Researcher: The target is the divalent-cation tolerance protein CutA from Tepidimonas: MASDLIAVMTTLPDEASAQALAEHLVHHRWAACVQWHAIDSVYEWHGRLQCDREWRLLAKCRRADWTAVCDAIRAQHPYELPAIWCSPIETSEAYGDWVKQQTERPEAS

The starting design is a 78-residue minibinder: SWEELYARALRRLGEIIEIIANNPNLSREERHSLKMRLKHAYMFIEYLRDTGRVPPETANAIMSIIEGLIEYLESLDQ

Predicted complex (target, then binder):
Amino acid sequence: MASDLIAVMTTLPDEASAQALAEHLVHHRWAACVQWHAIDSVYEWHGRLQCDREWRLLAKCRRADWTAVCDAIRAQHPYELPAIWCSPIETSEAYGDWVKQQTERPEAS
Amino acid sequence: SWEELYARALRRLGEIIEIIANNPNLSREERHSLKMRLKHAYMFIEYLRDTGRVPPETANAIMSIIEGLIEYLESLDQ
């Protein structure tokens, strides 16, 4: 049985952009809550490995909202092709119910 | 579509140029964020070149501009 909850993740260039995106997702009820933290990213740049600070964002969402959450992240994201991915999550019943309640949105017309 | 992302990349590159030109006192944090955005844009344009989506001459010109901006921002980190 597929989980009806997901953790959505993306990576941002600074804490301010992570915080702004987090506030946007919660305000519009796309996510019940969002965490972010500094990470180190390794990548190849001009033939050499580089290590740079980035910020990982994790949003607790309904699986049914995946496409809308992706669109919302992409619209505000400072990168052209940001990493946006999700994983199904199991939660306690009460926490899962809280996530669903926090992401209820009024029906549009 | 990749075309929409490409157009967005070009527009945002112009915006970054304006930010740099109009803000002589960018903080280290602001410069870092811009450099990360520029590196991601560079790698995206490189990907479009390498997959045949953007002509190499055009992609290389854009990538050269991005490289110059990164080098400029790095020079301010001194």

Where do they meet?

Modeller: Binder helix 1 lies against the target's Arg74 and its loop from His77 to Glu80. Helix 2 crosses target Pro13, Tyr43, Tyr79 and the acidic Asp52 and Glu54, while helix 3 reaches target Trp45 and His46. All structures and binding effects here are computed, with no experimental test.

Researcher: The first candidate changes Ser27 to Thr, in a binder loop with no stable target contact. Does it retain, exceed or fall short of the binding of the reference, our best design so far?

Modeller: It is predicted to retain it. Thr27 makes no lasting contact either, and the reference stays.

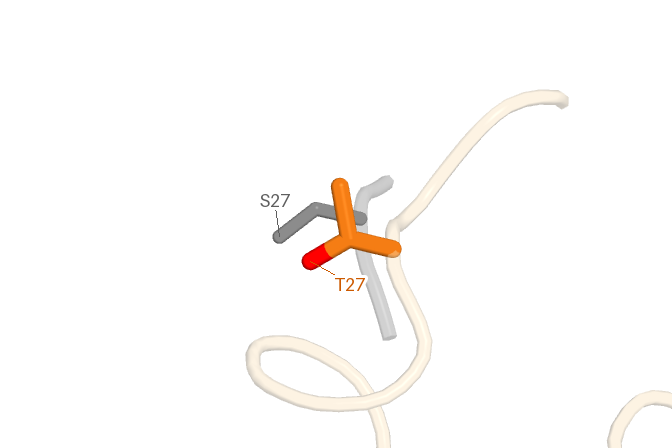
Ser27 to Thr, with the old side chain gray and the new orange; target residues, otherwise blue, are too distant to appear. Here and below, any dashes link polar atoms that lie close in one sampled model; the text goes by what most predictions agree on, which may be fewer bonds.

Researcher: In helix 2, take Ser33 to Thr and Lys35 to Arg. Ser33 hydrogen-bonds to target Asp14, while Lys35 has no regular partner. Candidate and reference bind about equally: true or false?

Modeller: False; the candidate is predicted to bind better, and both edits carry forward. Thr33 keeps the bond and adds packing against target Pro13, plausibly through its extra methyl. Arg35 only grazes target Asp52, but neither edit can be credited alone.

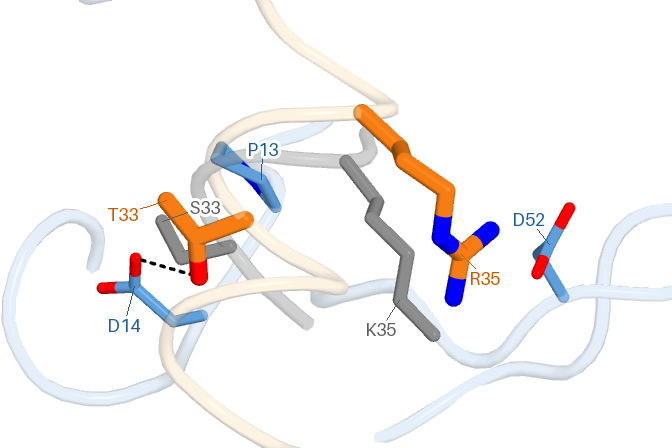
Ser33 to Thr and Lys35 to Arg, with target Pro13, Asp14 and Asp52.

Researcher: Leu5 in helix 1 rests on target Arg74, and Arg37 in helix 2 on target Pro78 and Tyr79. Does Leu5 to Met with Arg37 to Asn reduce affinity?

Modeller: Yes, predicted affinity decreases. Met5 shifts to target Glu80 and Leu81, Asn37 hardly reaches the target, and binder Arg8 loses its bonds to the target backbone. Either edit could be responsible.

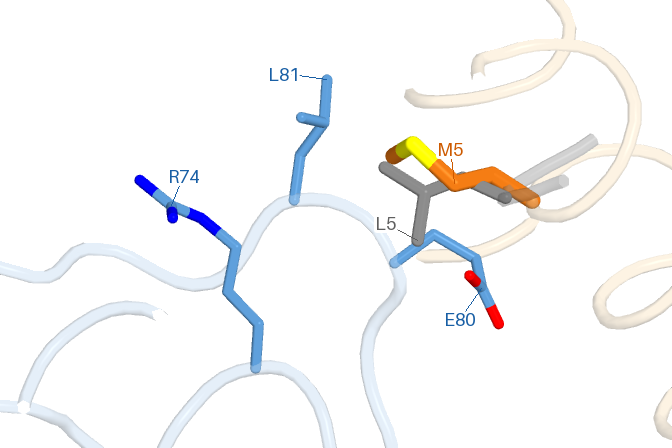
Leu5 to Met, with target Arg74, Glu80 and Leu81.

Researcher: In helix 1, Arg8 hydrogen-bonds to the target backbone at Arg74 and Ala75, and Arg12 at His77. Both form salt bridges with target Glu80. How does Arg8 to Tyr with Arg12 to Thr compare with the reference?

Modeller: Its predicted binding falls far short. Both replacements merely brush target Glu80. This patch of carbonyls and carboxylate probably needs long, positive hydrogen-bond donors.

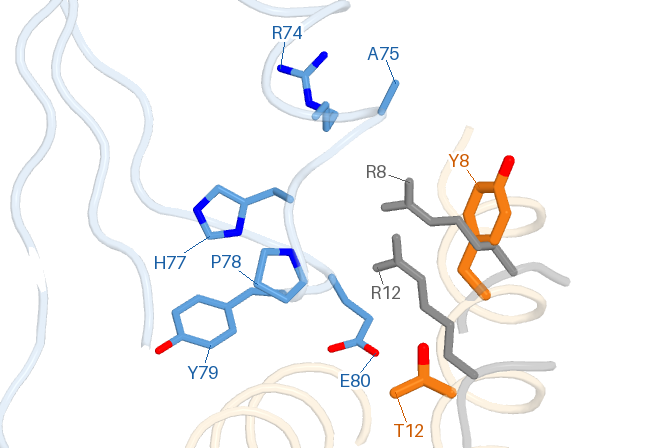
Arg8 to Tyr and Arg12 to Thr, with target Arg74, Ala75, His77 and Glu80.

Researcher: Consider Leu5 to Pro and Lys39 to Gly. Leu5 touches target Arg74; Lys39, in helix 2, lies against target Tyr43 and Trp45 and hydrogen-bonds to the tyrosine. Is it true that binding stays about equal?

Modeller: No, it is predicted to worsen. Pro5 has no lasting contact, and Gly39 scarcely meets target Trp45. Both residues also tend to destabilize helices, which may contribute.

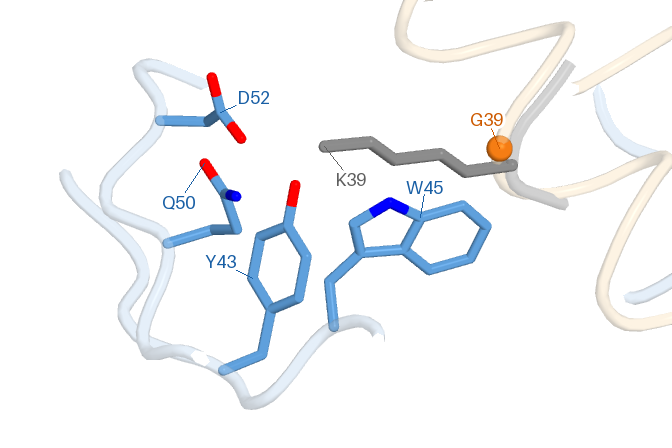
Lys39 to Gly, with target Tyr43 and Trp45.

Researcher: Beside that lysine, binder His40 contacts target Tyr79 and bonds to the backbone of target Leu81. Does Lys39 to Arg with His40 to Arg lower affinity?

Modeller: Yes, modelled affinity drops. Arg39 keeps the lysine's partners and pairs with target Asp52, while Arg40 pairs with target Glu54 but loses the backbone bond. The contacts don't clearly explain the drop, though burying charges can cost more than salt bridges repay.

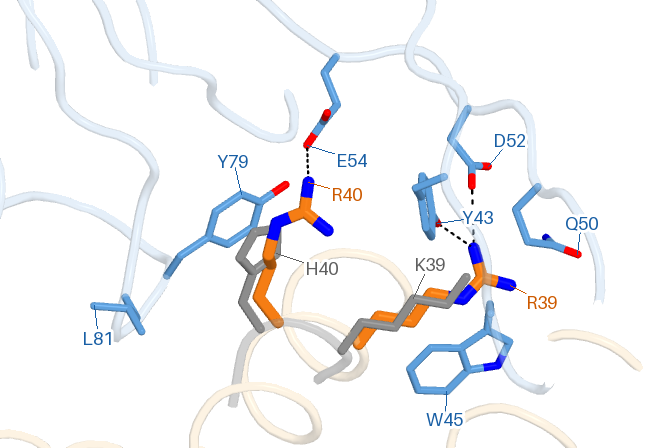
Lys39 to Arg and His40 to Arg, with target Tyr43, Asp52, Glu54 and Leu81.

Researcher: Take Arg8 to Lys and Arg12 to Gln, replacing the pair that grips the target's backbone and Glu80. Is binding retained, exceeded or reduced?

Modeller: Reduced, in the prediction. Lys8 bonds to the target backbone at His77, and Gln12 to the backbone at Pro78 and to target Glu80. Both salt bridges disappear, suggesting that hydrogen bonds alone are an incomplete substitute.

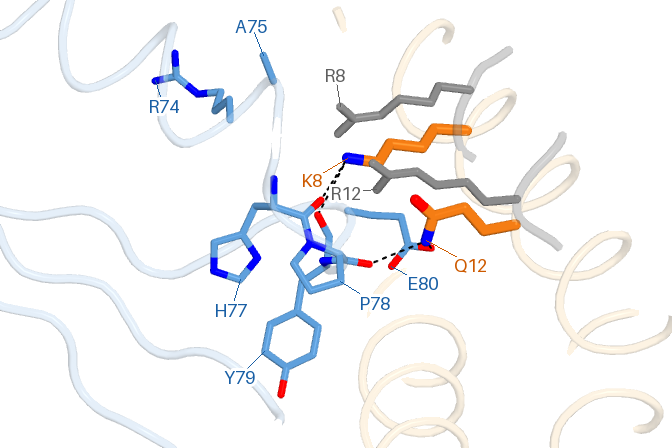
Arg8 to Lys and Arg12 to Gln, with target His77, Pro78 and Glu80.

Researcher: Met43 in helix 2 only skims target Trp45 and Leu81. Met43 to Ala leaves binding about equal: true or false?

Modeller: True, as modelled. Ala43 still skims target Leu81, so the longer side chain apparently adds little. The reference keeps Met43.

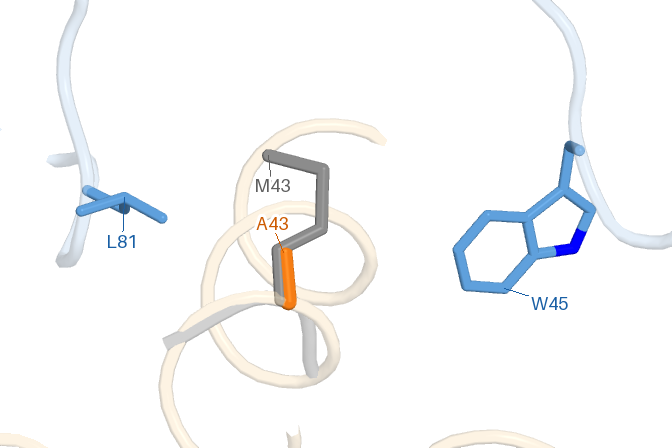
Met43 to Ala, with target Trp45 and Leu81.

Researcher: Binder Arg37 lies on target Pro78 and Tyr79, and Glu67 in helix 3 hydrogen-bonds to target His46. Does Arg37 to Pro with Glu67 to Met reduce affinity?

Modeller: Yes, predicted affinity falls sharply. Pro37 touches target Pro13 and Tyr79, and Met67 meets target Trp45 and His46 without the hydrogen bond. Binder Arg8 also loses its salt bridge. Proline may distort helix 2, although its effect isn't isolated.

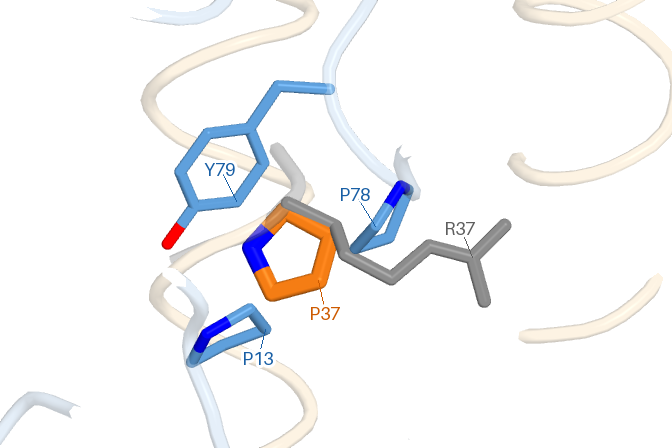
Arg37 to Pro, with target Pro13, Pro78 and Tyr79.

Researcher: Met36 in helix 2 nestles among target Pro13, Tyr43, Asp52, Glu54 and Tyr79, whereas binder Met43 makes only glancing contact. Where does Met36 to Ile with Met43 to Trp stand against the reference?

Modeller: It retains the predicted binding and isn't adopted. Ile36 keeps only target Asp52 and Tyr79, while Trp43 settles against target Tyr43 and Trp45. A gain may offset a loss.

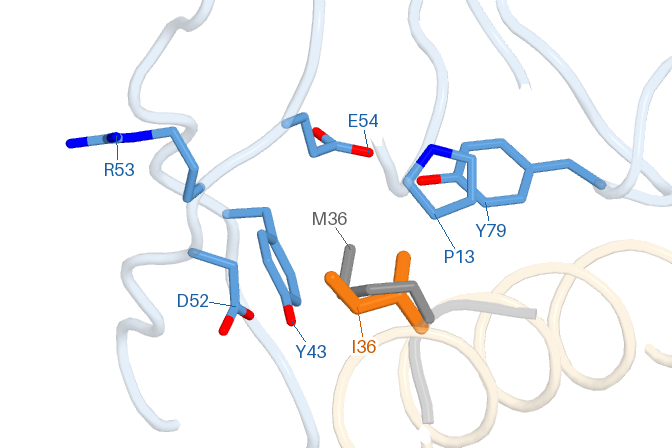
Met36 to Ile, with target Pro13, Tyr43, Asp52 and Tyr79.

Researcher: Now Lys39 to Tyr and His40 to Met, replacing the partners of target Tyr43 and Trp45, and of target Tyr79 and Leu81. True or false: binding is about the same?

Modeller: False; computed binding is worse. Tyr39 keeps the aromatic packing but bonds to target Gln50 instead of Tyr43. Met40 stays on target Tyr79 without the Leu81 backbone bond, and binder Arg8 loses its salt bridge. Those polar losses may matter.

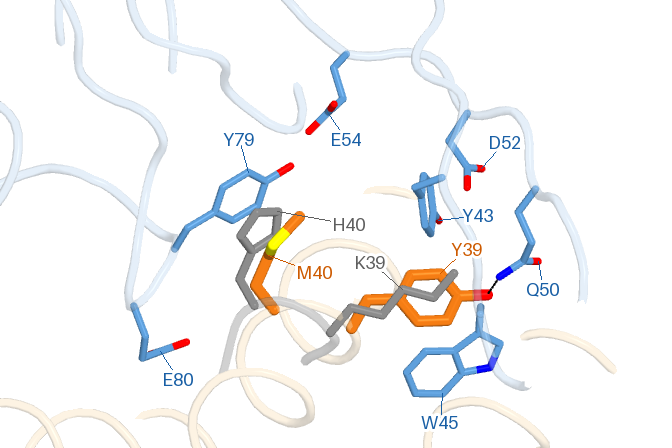
Lys39 to Tyr and His40 to Met, with target Tyr43, Trp45, Gln50 and Tyr79.

Researcher: Phe44 in helix 2 sits against target Glu80. Does Phe44 to Leu cost affinity?

Modeller: No, predicted affinity increases, and Leu44 joins the reference. It touches the same glutamate, while binder Lys39 gains a bond to target Gln50 and binder Arg8 loses one to target Ala75. The smaller side chain may fit more easily, but the contacts leave the reason open.

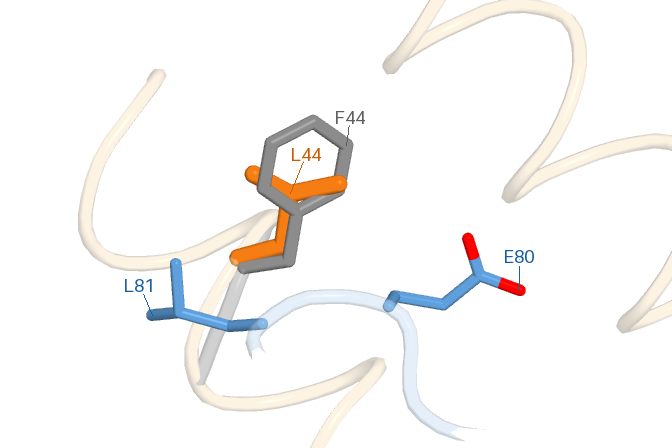
Phe44 to Leu, with target Glu80 and Leu81.

Researcher: Take Met36 to Arg, amid the target's tyrosines and acids, with Ser64 to Asp, at a helix 3 position lacking stable contact. Does this match, beat or trail the reference?

Modeller: It is predicted to trail. Asp64 finds no partner. Arg36 bonds to target Tyr43 and Tyr79 and forms salt bridges with target Asp52 and Glu54. However, binder Lys39 loses its bridge to that aspartate, and binder His32 its bond to target Pro13. Competition and the cost of burying charge may outweigh the gains.

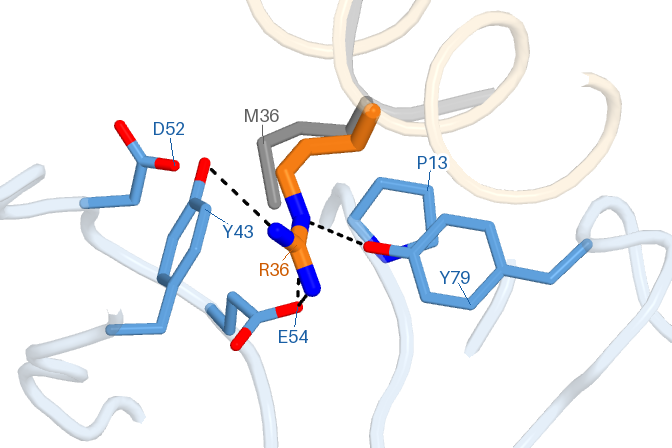
Met36 to Arg, with target Tyr43, Asp52, Glu54 and Tyr79.

Researcher: In that same pocket, Met36 to Glu alone binds about as well as the reference. True or false?

Modeller: False; it is predicted to bind far worse. Glu36 hydrogen-bonds to target Tyr43 but brings negative charge beside target Asp52 and Glu54, so repulsion is the likely cause.

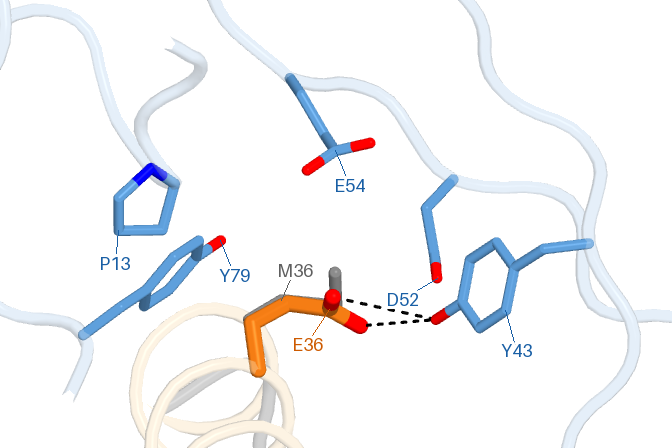
Met36 to Glu, with target Tyr43, Asp52 and Glu54.

Researcher: Binder Arg8 now bonds to the backbone of target Arg74 and pairs with target Glu80. Does Arg8 to His reduce affinity?

Modeller: Yes, it is expected to. His8 hydrogen-bonds to that glutamate, but the salt bridge and backbone bond are gone. Histidine is shorter and mostly neutral, so reach and charge probably count here.

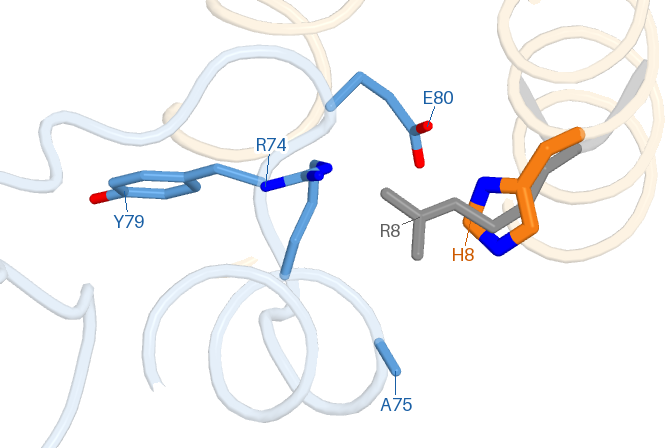
Arg8 to His, with target Arg74 and Glu80.

Researcher: Binder Leu5 now grazes target Arg74 and Glu80, and binder Glu67 bonds to target His46. How does Leu5 to Arg with Glu67 to Gln compare with the reference?

Modeller: It exceeds it in predicted binding, and both edits are kept. Arg5 lies along target Arg74 despite their like charges, and bonds to the backbone of target Glu80. Gln67 bonds to target Trp45 as well as His46, and binder Arg8 and Arg12 gain bonds to the target backbone. The richer network may explain the gain, though each edit's share is unknown.

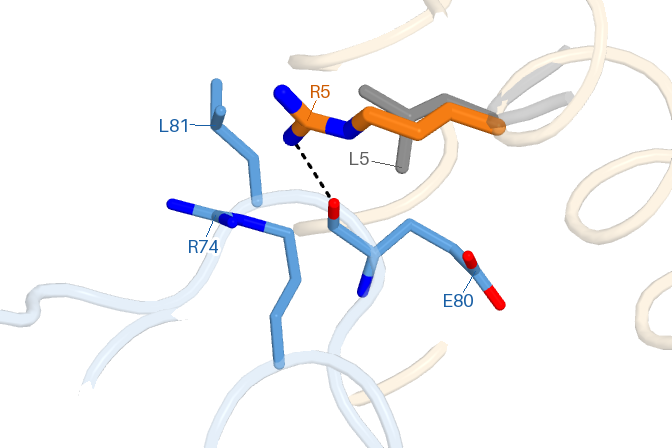
Leu5 to Arg, with target Arg74, Glu80 and Leu81.

Researcher: Gln67 to Leu replaces that partner of target Trp45 and His46. Is it true that binding stays about level?

Modeller: True, by prediction. Leu67 loses both hydrogen bonds but still rests on target His46, suggesting those bonds aren't essential. Gln67 stays.

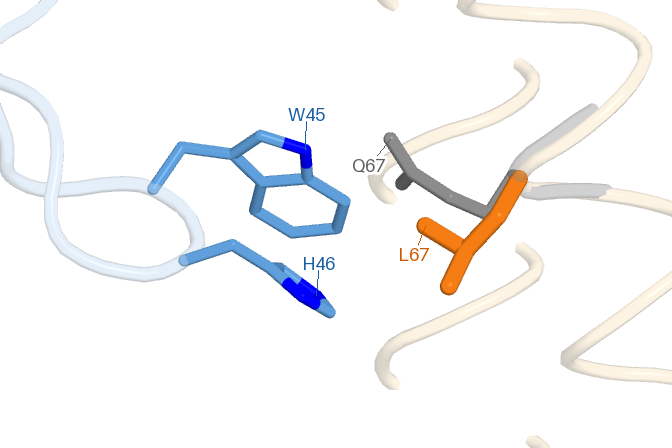
Gln67 to Leu, with target Trp45 and His46.

Researcher: Binder Arg5 contacts target Arg74 and Glu80, and binder Met36 occupies the pocket of tyrosines and acids. Does Arg5 to Lys with Met36 to Trp weaken binding?

Modeller: Yes, computed affinity declines. Lys5 remains near the positive target Arg74 without the packing or backbone bond. Trp36 adds contacts with target Ser41 and Arg53, but binder His32, Arg37 and Lys39 lose some of theirs. Uncompensated repulsion or crowding could be responsible.

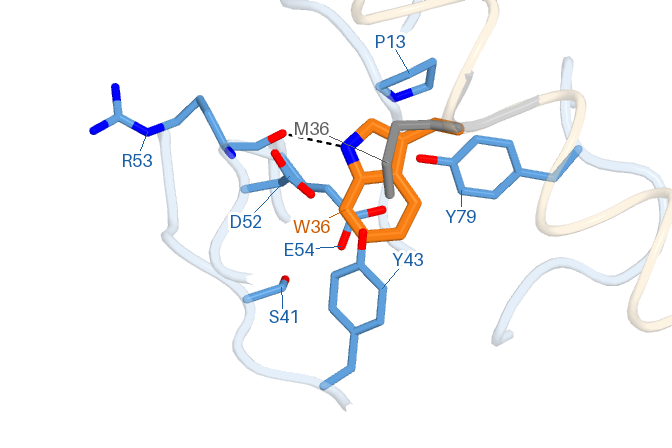
Met36 to Trp, with target Ser41, Tyr43, Arg53 and Tyr79.

Researcher: Which design is best overall?

Modeller: The one combining Leu5 to Arg, Ser33 to Thr, Lys35 to Arg, Phe44 to Leu and Glu67 to Gln. It is predicted to bind far better than the start, with a confidently modelled interface: SWEERYARALRRLGEIIEIIANNPNLSREERHTLRMRLKHAYMLIEYLRDTGRVPPETANAIMSIIQGLIEYLESLDQ

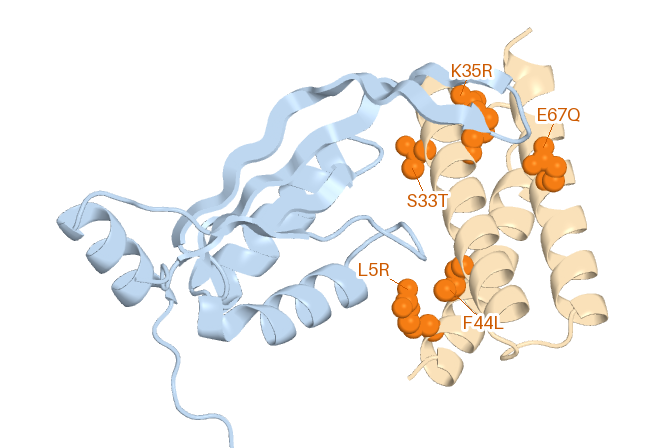
The final complex, with the target pale blue, the binder pale orange and side chains that differ from the start as orange spheres.

Researcher: What does this target want from a binder?

Modeller: On helix 1, the predictions favor arginines at 8 and 12, and probably 5, reaching the target's backbone carbonyls and Glu80. On helix 2, they favor flexible, uncharged Met36 among the target's tyrosines and acids, Arg37 and His40 against target Tyr79, and Lys39 across target Tyr43 and Trp45. Leucine is preferred to phenylalanine at binder position 44, and binder Thr33 suits target Pro13 and Asp14. Of these binder positions, only 8, 36 and 44 are supported by single edits. Positions 27, 43 and 67 appear more tolerant.

The predictions argue most strongly against an acid at binder position 36 or stripping the polar contacts from 8 and 12. They also disfavor candidates with proline or glycine in the contacting helices, and those that gain salt bridges at the expense of existing bonds.